Biochemist: An arginine on a target loop, ringed by the binder's acidic side chains, stands out at this site. The target is a HAD-IIB family hydrolase from Sharpea.

Its sequence is: LANLMDFIVEENGTHFIDLHTNKETLTSKPVDSQQFANFYQKLSVVTTAAFFNEKGKPYGVGDRDVLDFFMAQAHAREVNKISLSQLMQHTFHKIVVAHYLADSKQLDQLVSQYLPHNLSATKSVNFLFEIQDADTSKSSGIQSYLDTQGIKMSEVVAFGDGDNDLSMIQDAGLGVAMKNAMNDVKKVANMITEDDANRNGVAKFIEKYFFHA

The starting minibinder is: SPNLYLLLLVAIRFLEVGEEVRIPLVDEDDFVIVRKVPNGGDDNILRFEIEVTYEGRSEIGYVTIDASLTDEEKTGQLLKAIIDVFRRARDQ

Predicted starting complex, target first:
């Protein structure tokens, strides 16, 4: 297996690993923080918070109650709270906007009207949406990076867990679903990890099948 | 997370009086409990007790929700009430 597959893609196509060199590359562009800030100001009629990770640290802007609750629910008890103007001092490849469910339709309209062309929004659940650079969020984003490197998708091991990973998993030389993946992801995958992403499922899969442990 | 919305929906649709849903928070000692409580015989409303434990502090609050609302409206009102009780626990 390892002799046939030298390249790994994970995290929605944003993280590329060359197993020959052990070189890791982020295939994504950072979110243009000024464009996000301008867009986020258009959301001010709705109570929201936005949060991102930078170098393993969580940061957040916006409504303190929304931010603190969602951090406590899903991410971490503590978040580095910053102002919207301070956002330009940070680099992030994804930023999550949390909101109340009652405002979902209004937010959909605001996103449709004001989101810049080079950013994309993906709704993960009814009260969260994720913003990335538009090229990163499309399955073609990883294909464009692979094309610049002369690598075919058939040469890649791809890991995924959500609906946005379906085409990547289906088109990869070896598609691998995380143990905690959605059922439709598991149906198109060639293999399933023994552990979920929170328990180093990708690393354990690589160790088992690529390093003969 | 998918877990949060599902638990809100269970609370709105399926709890009987005295039954509860536990919504875990990241820290194992922190949680939210949503319990259906008596509505005083008014079939037009749902009434919930919300308990939040956060960083060793606890708060209890109540919310009354119009039973005729859509599931999205009901879960939205429940979530807002949960966040209000959470804020009070955080700010103790």
């Amino acid at each position: 297996l390892a002799n046939l597959m030298d390249f790994i893609v994970e995290e929605n196509g944003t993280h590329f690993i060359d197993l020959h060199t052990n070189k890791e590359t982020l295939t994504s562009k950072p979110v243009d923080s000024q464009q996000f800030a301008n867009f986020y100001q258009k959301l001010s009629v709705v109570t929201t918070a936005a949060f991102f990770n930078e170098k393993g640290k969580p940061y957040g802007v916006g409504d303190r109650d929304v931010l603190d609750f969602f951090m406590a629910q899903a991410h971490a008890r503590e978040v580095n709270k910053i102002s919207l103007s301070q956002l330009m001092q940070h680099t992030f490849h994804k930023i999550v906007v949390a909101h109340y469910l009652a405002d979902s339709k209004q937010l959909d309209q605001l996103v449709s009207q004001y989101l810049p062309h080079n950013l994309s929004a993906t709704k993960s659940v009814n009260f969260l949406f994720e913003i990335q650079d538009a090229d990163t969020s499309k399955s073609s984003g990883i294909q464009s990076y692979l094309d610049t490197q002369g690598i075919k998708m058939s040469e890649v091991v791809a890991f995924g867990d959500g609906d946005n990973d379906l085409s990547m998993i289906q088109d990869a030389g070896l598609g691998v679903a995380m143990k905690n993946a959605m059922n439709d992801v598991k149906k198109v995958a060639n293999m399933i990890t023994e552990d979920d992403a929170n328990r180093n499922g990708v690393a354990k899969f690589i160790e088992k099948y690529f390093f003969h442990a | 997370s998918p877990n949060l919305y599902l638990l809100l929906l269970v609370a709105i649709r399926f709890l009987e009086v005295g039954e509860e849903v536990r919504i875990p928070l990241v820290d194992e000692d922190d949680f939210v409990i949503v319990r259906k409580v008596p509505n005083g015989g008014d079939d037009n409303i749902l009434r919930f007790e919300i308990e939040v434990t956060y960083e060793g502090r606890s708060e209890i609050g109540y919310v009354t929700i119009d039973a005729s609302l859509t599931d999205e409206e009901k879960t939205g009102q429940l979530l807002k009430a949960i966040i209000d009780v959470f804020r009070r626990a955080r700010d103790q």

Structural biologist: That is the target's R77. The site also offers aromatic F69, F70, Y100 and F127, and acidic D65 and D68. All structures here are models, and the effects on binding are computed from them rather than measured.

Biochemist: The first step is V26H. Binder V26, in a loop, shares a backbone hydrogen bond with target A72 and lies along A72 to H75.

Structural biologist: No real change is predicted, so the start remains the parent sequence. Histidine keeps that bond and adds hydrogen bonds to the backbone of target H75 and A76, which may only repay the cost of displacing water.

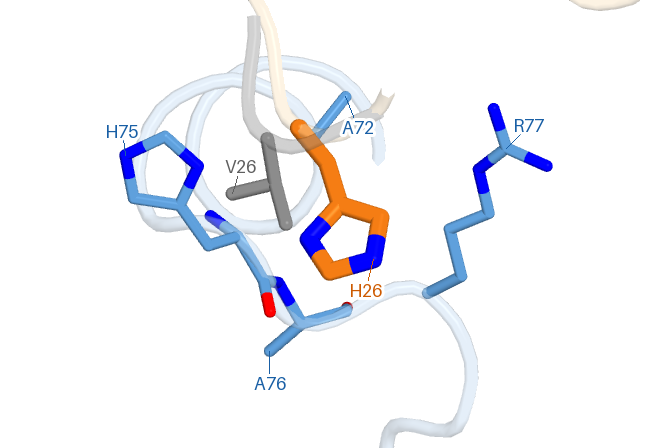
V26H near target A72, H75, A76 and R77, with the old binder overlaid on the new pose; the old side chain is gray, the new one orange and target residues blue. The close-ups each come from a single predicted structure, whose polar contacts are dashed; some don't hold up in repeat predictions, and the text doesn't count them.

Biochemist: What about L4Y with F86Y? L4, in the binder's first helix, touches target F70 and F127; F86, in its second, touches target D68, F69 and A72.

Structural biologist: A predicted loss. The variant cannot be placed reliably, so its contacts are unknown. Extra bulk or a buried hydroxyl may suit these aromatic surfaces poorly.

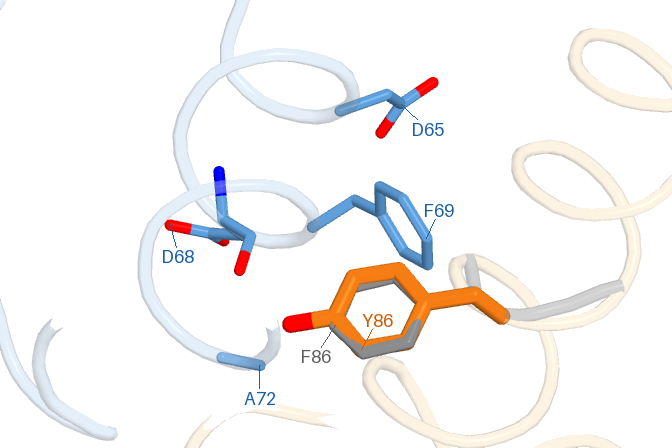
F86Y overlaid on the parent's pose, near target D65, D68, F69 and A72.

Biochemist: And Y54Q with I83F? Binder strand residue Y54 meets target A72 and R77, while I83, in the second helix, meets target D65, F69 and Y100.

Structural biologist: That brings a predicted loss, with no dependable model of the complex. Glutamine may give up useful packing, or phenylalanine may crowd its neighbors.

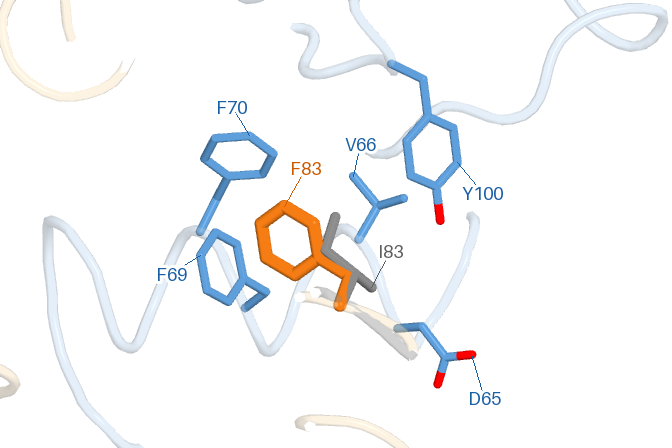
I83F overlaid on the parent's pose, near target D65, V66, F69 and Y100.

Biochemist: D30E lengthens a binder loop residue that forms a salt bridge with target R77. What happens?

Structural biologist: A large predicted gain, and E30 enters the parent sequence. The bridge persists, binder L25 gains a backbone hydrogen bond to target H75, and binder V26 trades target A74 for R77. The longer reach may let the loop settle better, though the contacts hardly explain so large an effect.

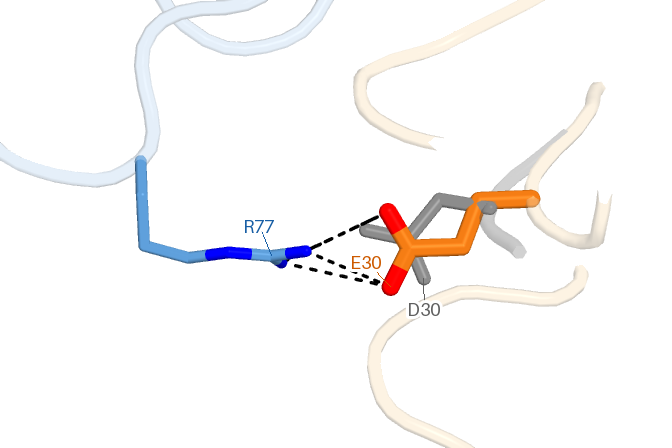
D30E beside target R77.

Biochemist: Next are E55L and Q77L. Binder loop residue E55 also pairs with target R77; the binder's own Q77, in the second helix, has no lasting contact.

Structural biologist: The pair gives a predicted gain, and both are kept. Binder L55 only grazes the arginine, and L77 still has no lasting contact. Less crowding of negative charge, or a steadier helix, could be responsible.

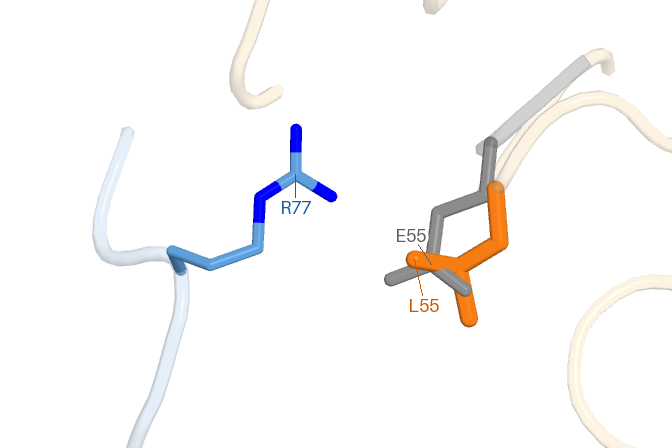
E55L beside target R77.

Biochemist: How about I83W with D91Y, both in the second helix? Binder I83 rests against target D65, F69 and Y100, while binder D91 has no regular partner.

Structural biologist: The predicted loss is large, and no convincing pose emerges. I suspect tryptophan is too big for position 83, although D91Y may contribute.

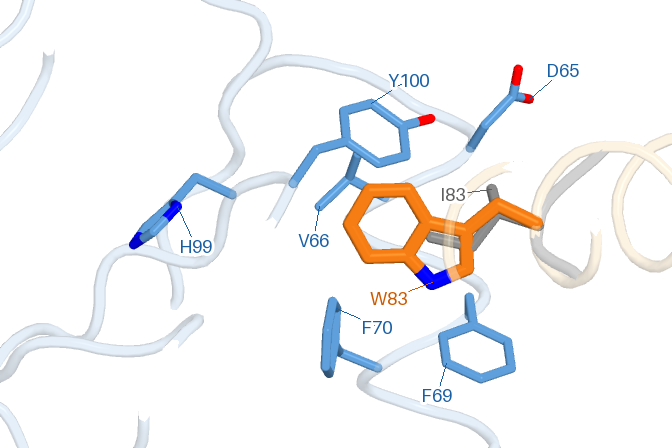
I83W overlaid on the parent's pose, near target D65, V66, F69 and Y100.

Biochemist: E30N and R87G replace the binder's salt-bridge partners for target R77 and D65, respectively. How do they fare?

Structural biologist: The prediction is about level, so the parent sequence stands. Binder N30 lets go of the target and G87 scarcely reaches it, but binder P24 and V26 gain backbone hydrogen bonds to target Q73 and H75. Those may compensate; neither bridge looks indispensable.

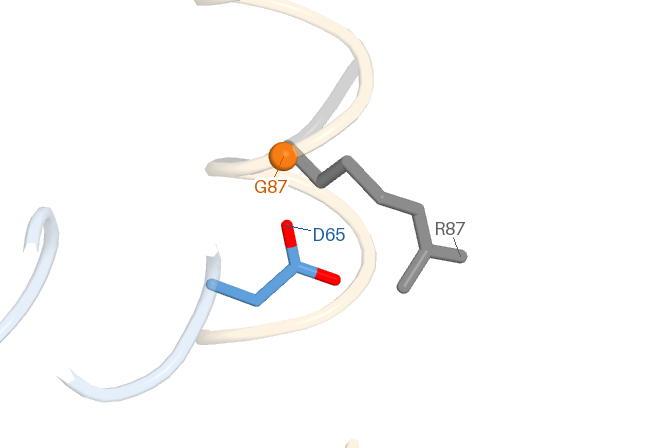
R87G beside target D65.

Biochemist: What of Y5L with G76I? Y5, in the binder's first helix, touches target N126 and F127; G76, in its second, just brushes target L101.

Structural biologist: This step yields a large predicted gain, and both substitutions carry forward. Binder L5 contacts target V125 and F127, I76 nestles against target Y100, A102 and F127, and binder T75 gains a hydrogen bond to target N126. Isoleucine plausibly fills space that glycine leaves empty and firms up the helix, but its effect is not isolated.

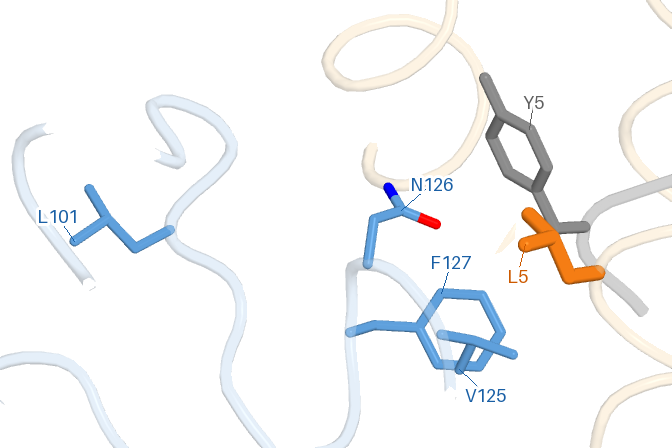
Y5L near target L101, V125, N126 and F127.

Biochemist: Then F48Y and K80R? Binder strand residue F48 has no consistent target contact, and helical K80 leans on target Y100.

Structural biologist: Predicted binding is essentially unchanged, and neither is kept. Binder Y48 stays off the interface and R80 still meets target Y100, suggesting either long side chain can lie against that ring.

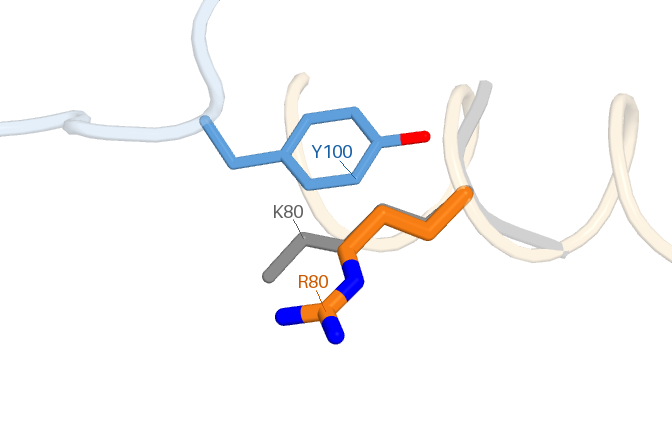
K80R beside target Y100.

Biochemist: And S1L with L5Y? The binder's terminal S1 skims target Q73 and L128, while L5 contacts target V125 and F127.

Structural biologist: A predicted tie, leaving the parent sequence alone. Binder L1 reaches target F70 and L128, and Y5 touches target V125, N126 and F127. Tolerating tyrosine's return hints that G76I drives the earlier gain, unless S1L masks a cost.

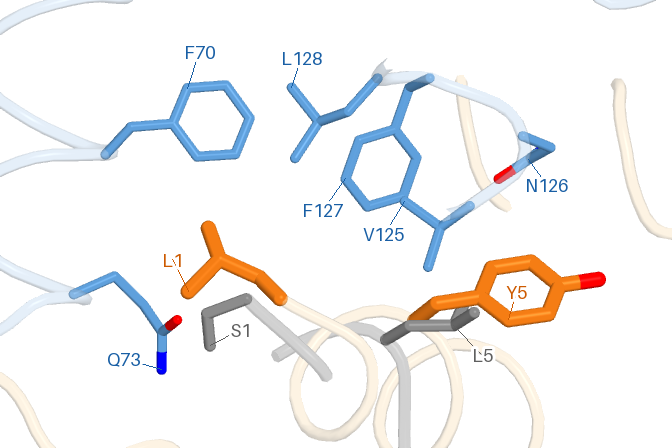
L5Y and S1L near target F70, V125, N126, F127 and L128.

Biochemist: E72Q and E73Q remove charges from the second helix. Binder E72 contacts target N126, including through a backbone hydrogen bond, and E73 touches target A102.

Structural biologist: Together they produce a predicted loss. Both glutamines make only glancing contact, and binder L4 leaves target F70. The glutamates may help position this part of the helix.

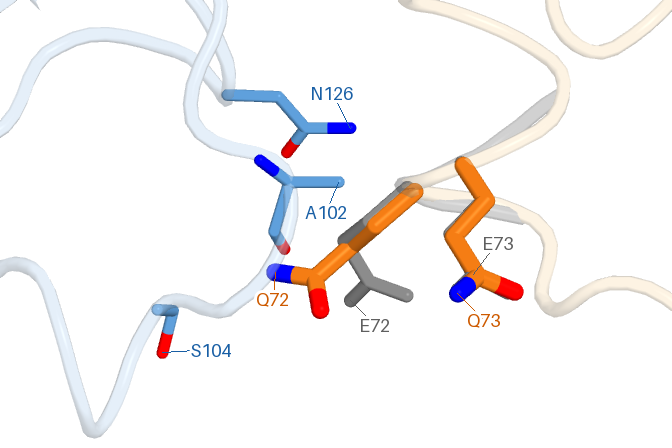
E72Q and E73Q near target A102, S104 and N126.

Biochemist: What does E72R do alone, reversing the binder's charge beside target N126?

Structural biologist: It causes a large predicted loss. Yet arginine hydrogen-bonds to target A102 and N126 and touches S104, so the contacts do not explain it. Taken with the glutamine pair, it suggests a preference for negative charge here.

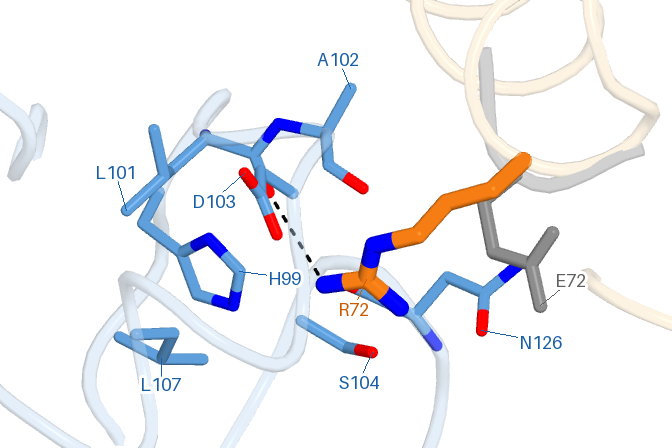
E72R near target A102, D103, S104 and N126.

Biochemist: And L25V? This binder loop leucine lies against target A72 and Q73, with a backbone hydrogen bond to H75.

Structural biologist: The result is a predicted loss. Valine keeps the bond and target A72 but loses Q73, and binder E72 loses its packing against target N126. Leucine's extra reach probably seats the loop better.

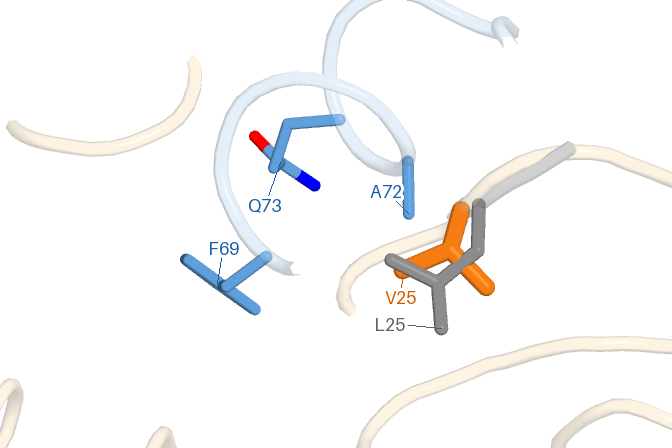
L25V near target F69, A72 and Q73.

Biochemist: How about D27H with R87A? Binder loop residue D27 forms a salt bridge with target R77, and R87 rests against target D65.

Structural biologist: A large predicted loss follows. Both replacements still touch their partners, but the bridge disappears, as does binder L25's hydrogen bond to target H75. Since glycine at 87 is tolerated in an earlier pair, D27H is the likelier cause.

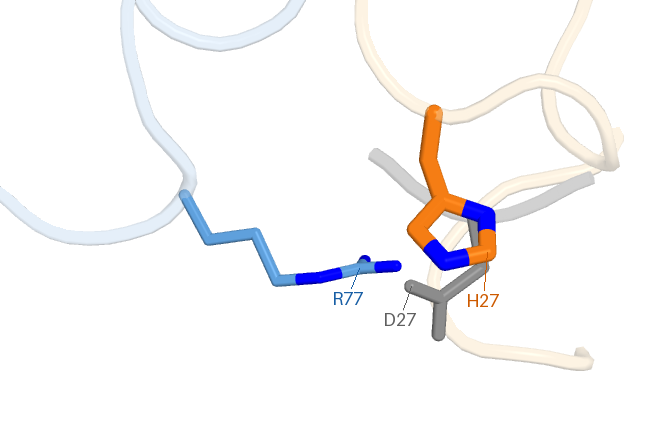
D27H beside target R77.

Biochemist: What about V32N and R90Y? Binder strand residue V32 hardly reaches target F69; helical R90 forms salt bridges with target D65 and D68.

Structural biologist: They give a large predicted loss, and the binder's placement becomes uncertain. Tyrosine cannot supply the positive charge those acids attract, and asparagine might weaken the strand.

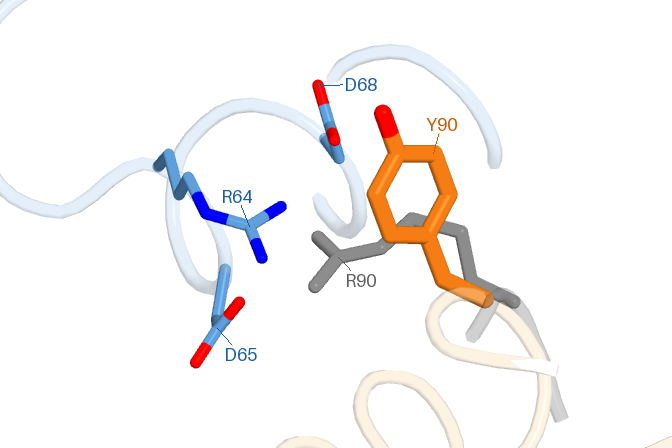
R90Y overlaid on the parent's pose, near target R64, D65 and D68.

Biochemist: And L25T with I83H? Binder L25 touches target A72 and Q73, while I83 now sits against target D65, V66 and F69.

Structural biologist: Here the predicted loss is large, with no trustworthy pose to inspect. Both substitutions make hydrophobic contacts more polar, which may spoil the packing at either place.

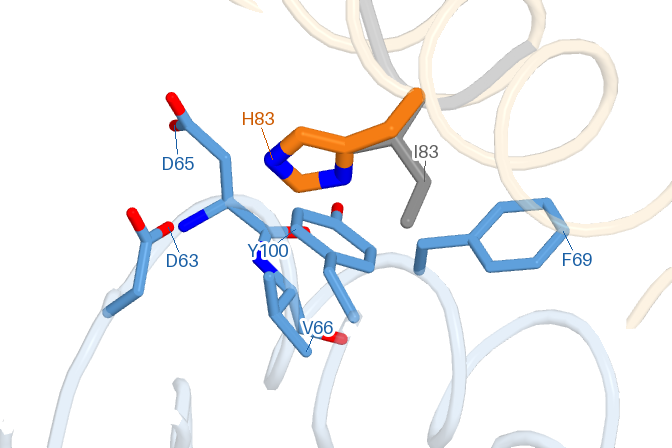
I83H overlaid on the parent's pose, near target D65, V66, F69 and Y100.

Biochemist: What of V26Q with I76L? Binder V26 contacts target A72, H75 and R77, and I76 contacts target Y100, A102 and F127.

Structural biologist: That comes out as a predicted loss. Binder Q26 adds a hydrogen bond to target A76's backbone, and L76 also reaches target L101 and N126. However, binder L55, E73 and I83 lose target R77, A102 and V66, respectively, so local additions may disturb the wider fit.

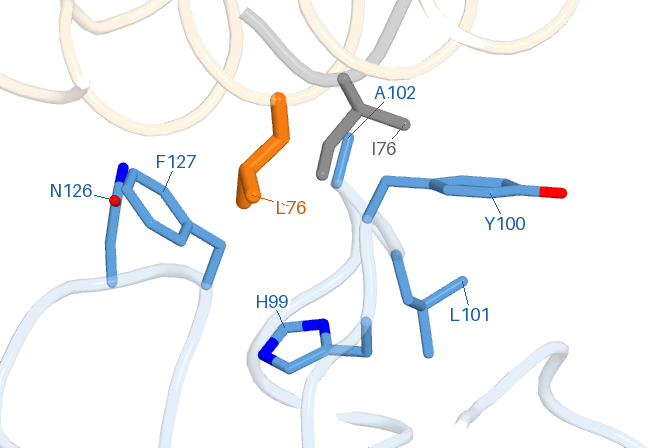
I76L near target Y100, L101, A102, N126 and F127.

Biochemist: Which design is best overall?

Structural biologist: The one carrying Y5L, D30E, E55L, G76I and Q77L, a large predicted gain over the start with a confidently modelled interface.

Its sequence is: SPNLLLLLLVAIRFLEVGEEVRIPLVDEDEFVIVRKVPNGGDDNILRFEIEVTYLGRSEIGYVTIDASLTDEEKTILLLKAIIDVFRRARDQ

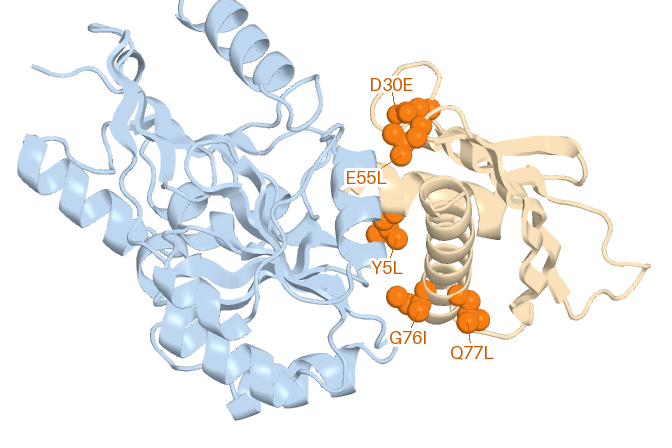
The final complex, with the target pale blue, the binder pale orange and side chains that differ from the start as orange spheres.

Biochemist: So what does this target want from a binder?

Structural biologist: The predictions favor hydrophobic side chains over the target's F69, F70, Y100 and F127, supplied by binder L4, L5, I76, L79, I83 and F86. Along target A72 to R77, they favor a binder loop held by backbone hydrogen bonds, with leucine at 25, aspartate at 27 and glutamate over aspartate at 30; position 55 need not be acidic. They also favor binder E72 beside target N126 and a positive R90 facing target D65 and D68.

In the binder, they argue against shortening L25 or putting arginine at 72. Rings at 83 and removing the charge at 27 or 90 also look unfavorable, though that evidence comes only from paired substitutions. Extra contacts alone do not ensure a predicted gain.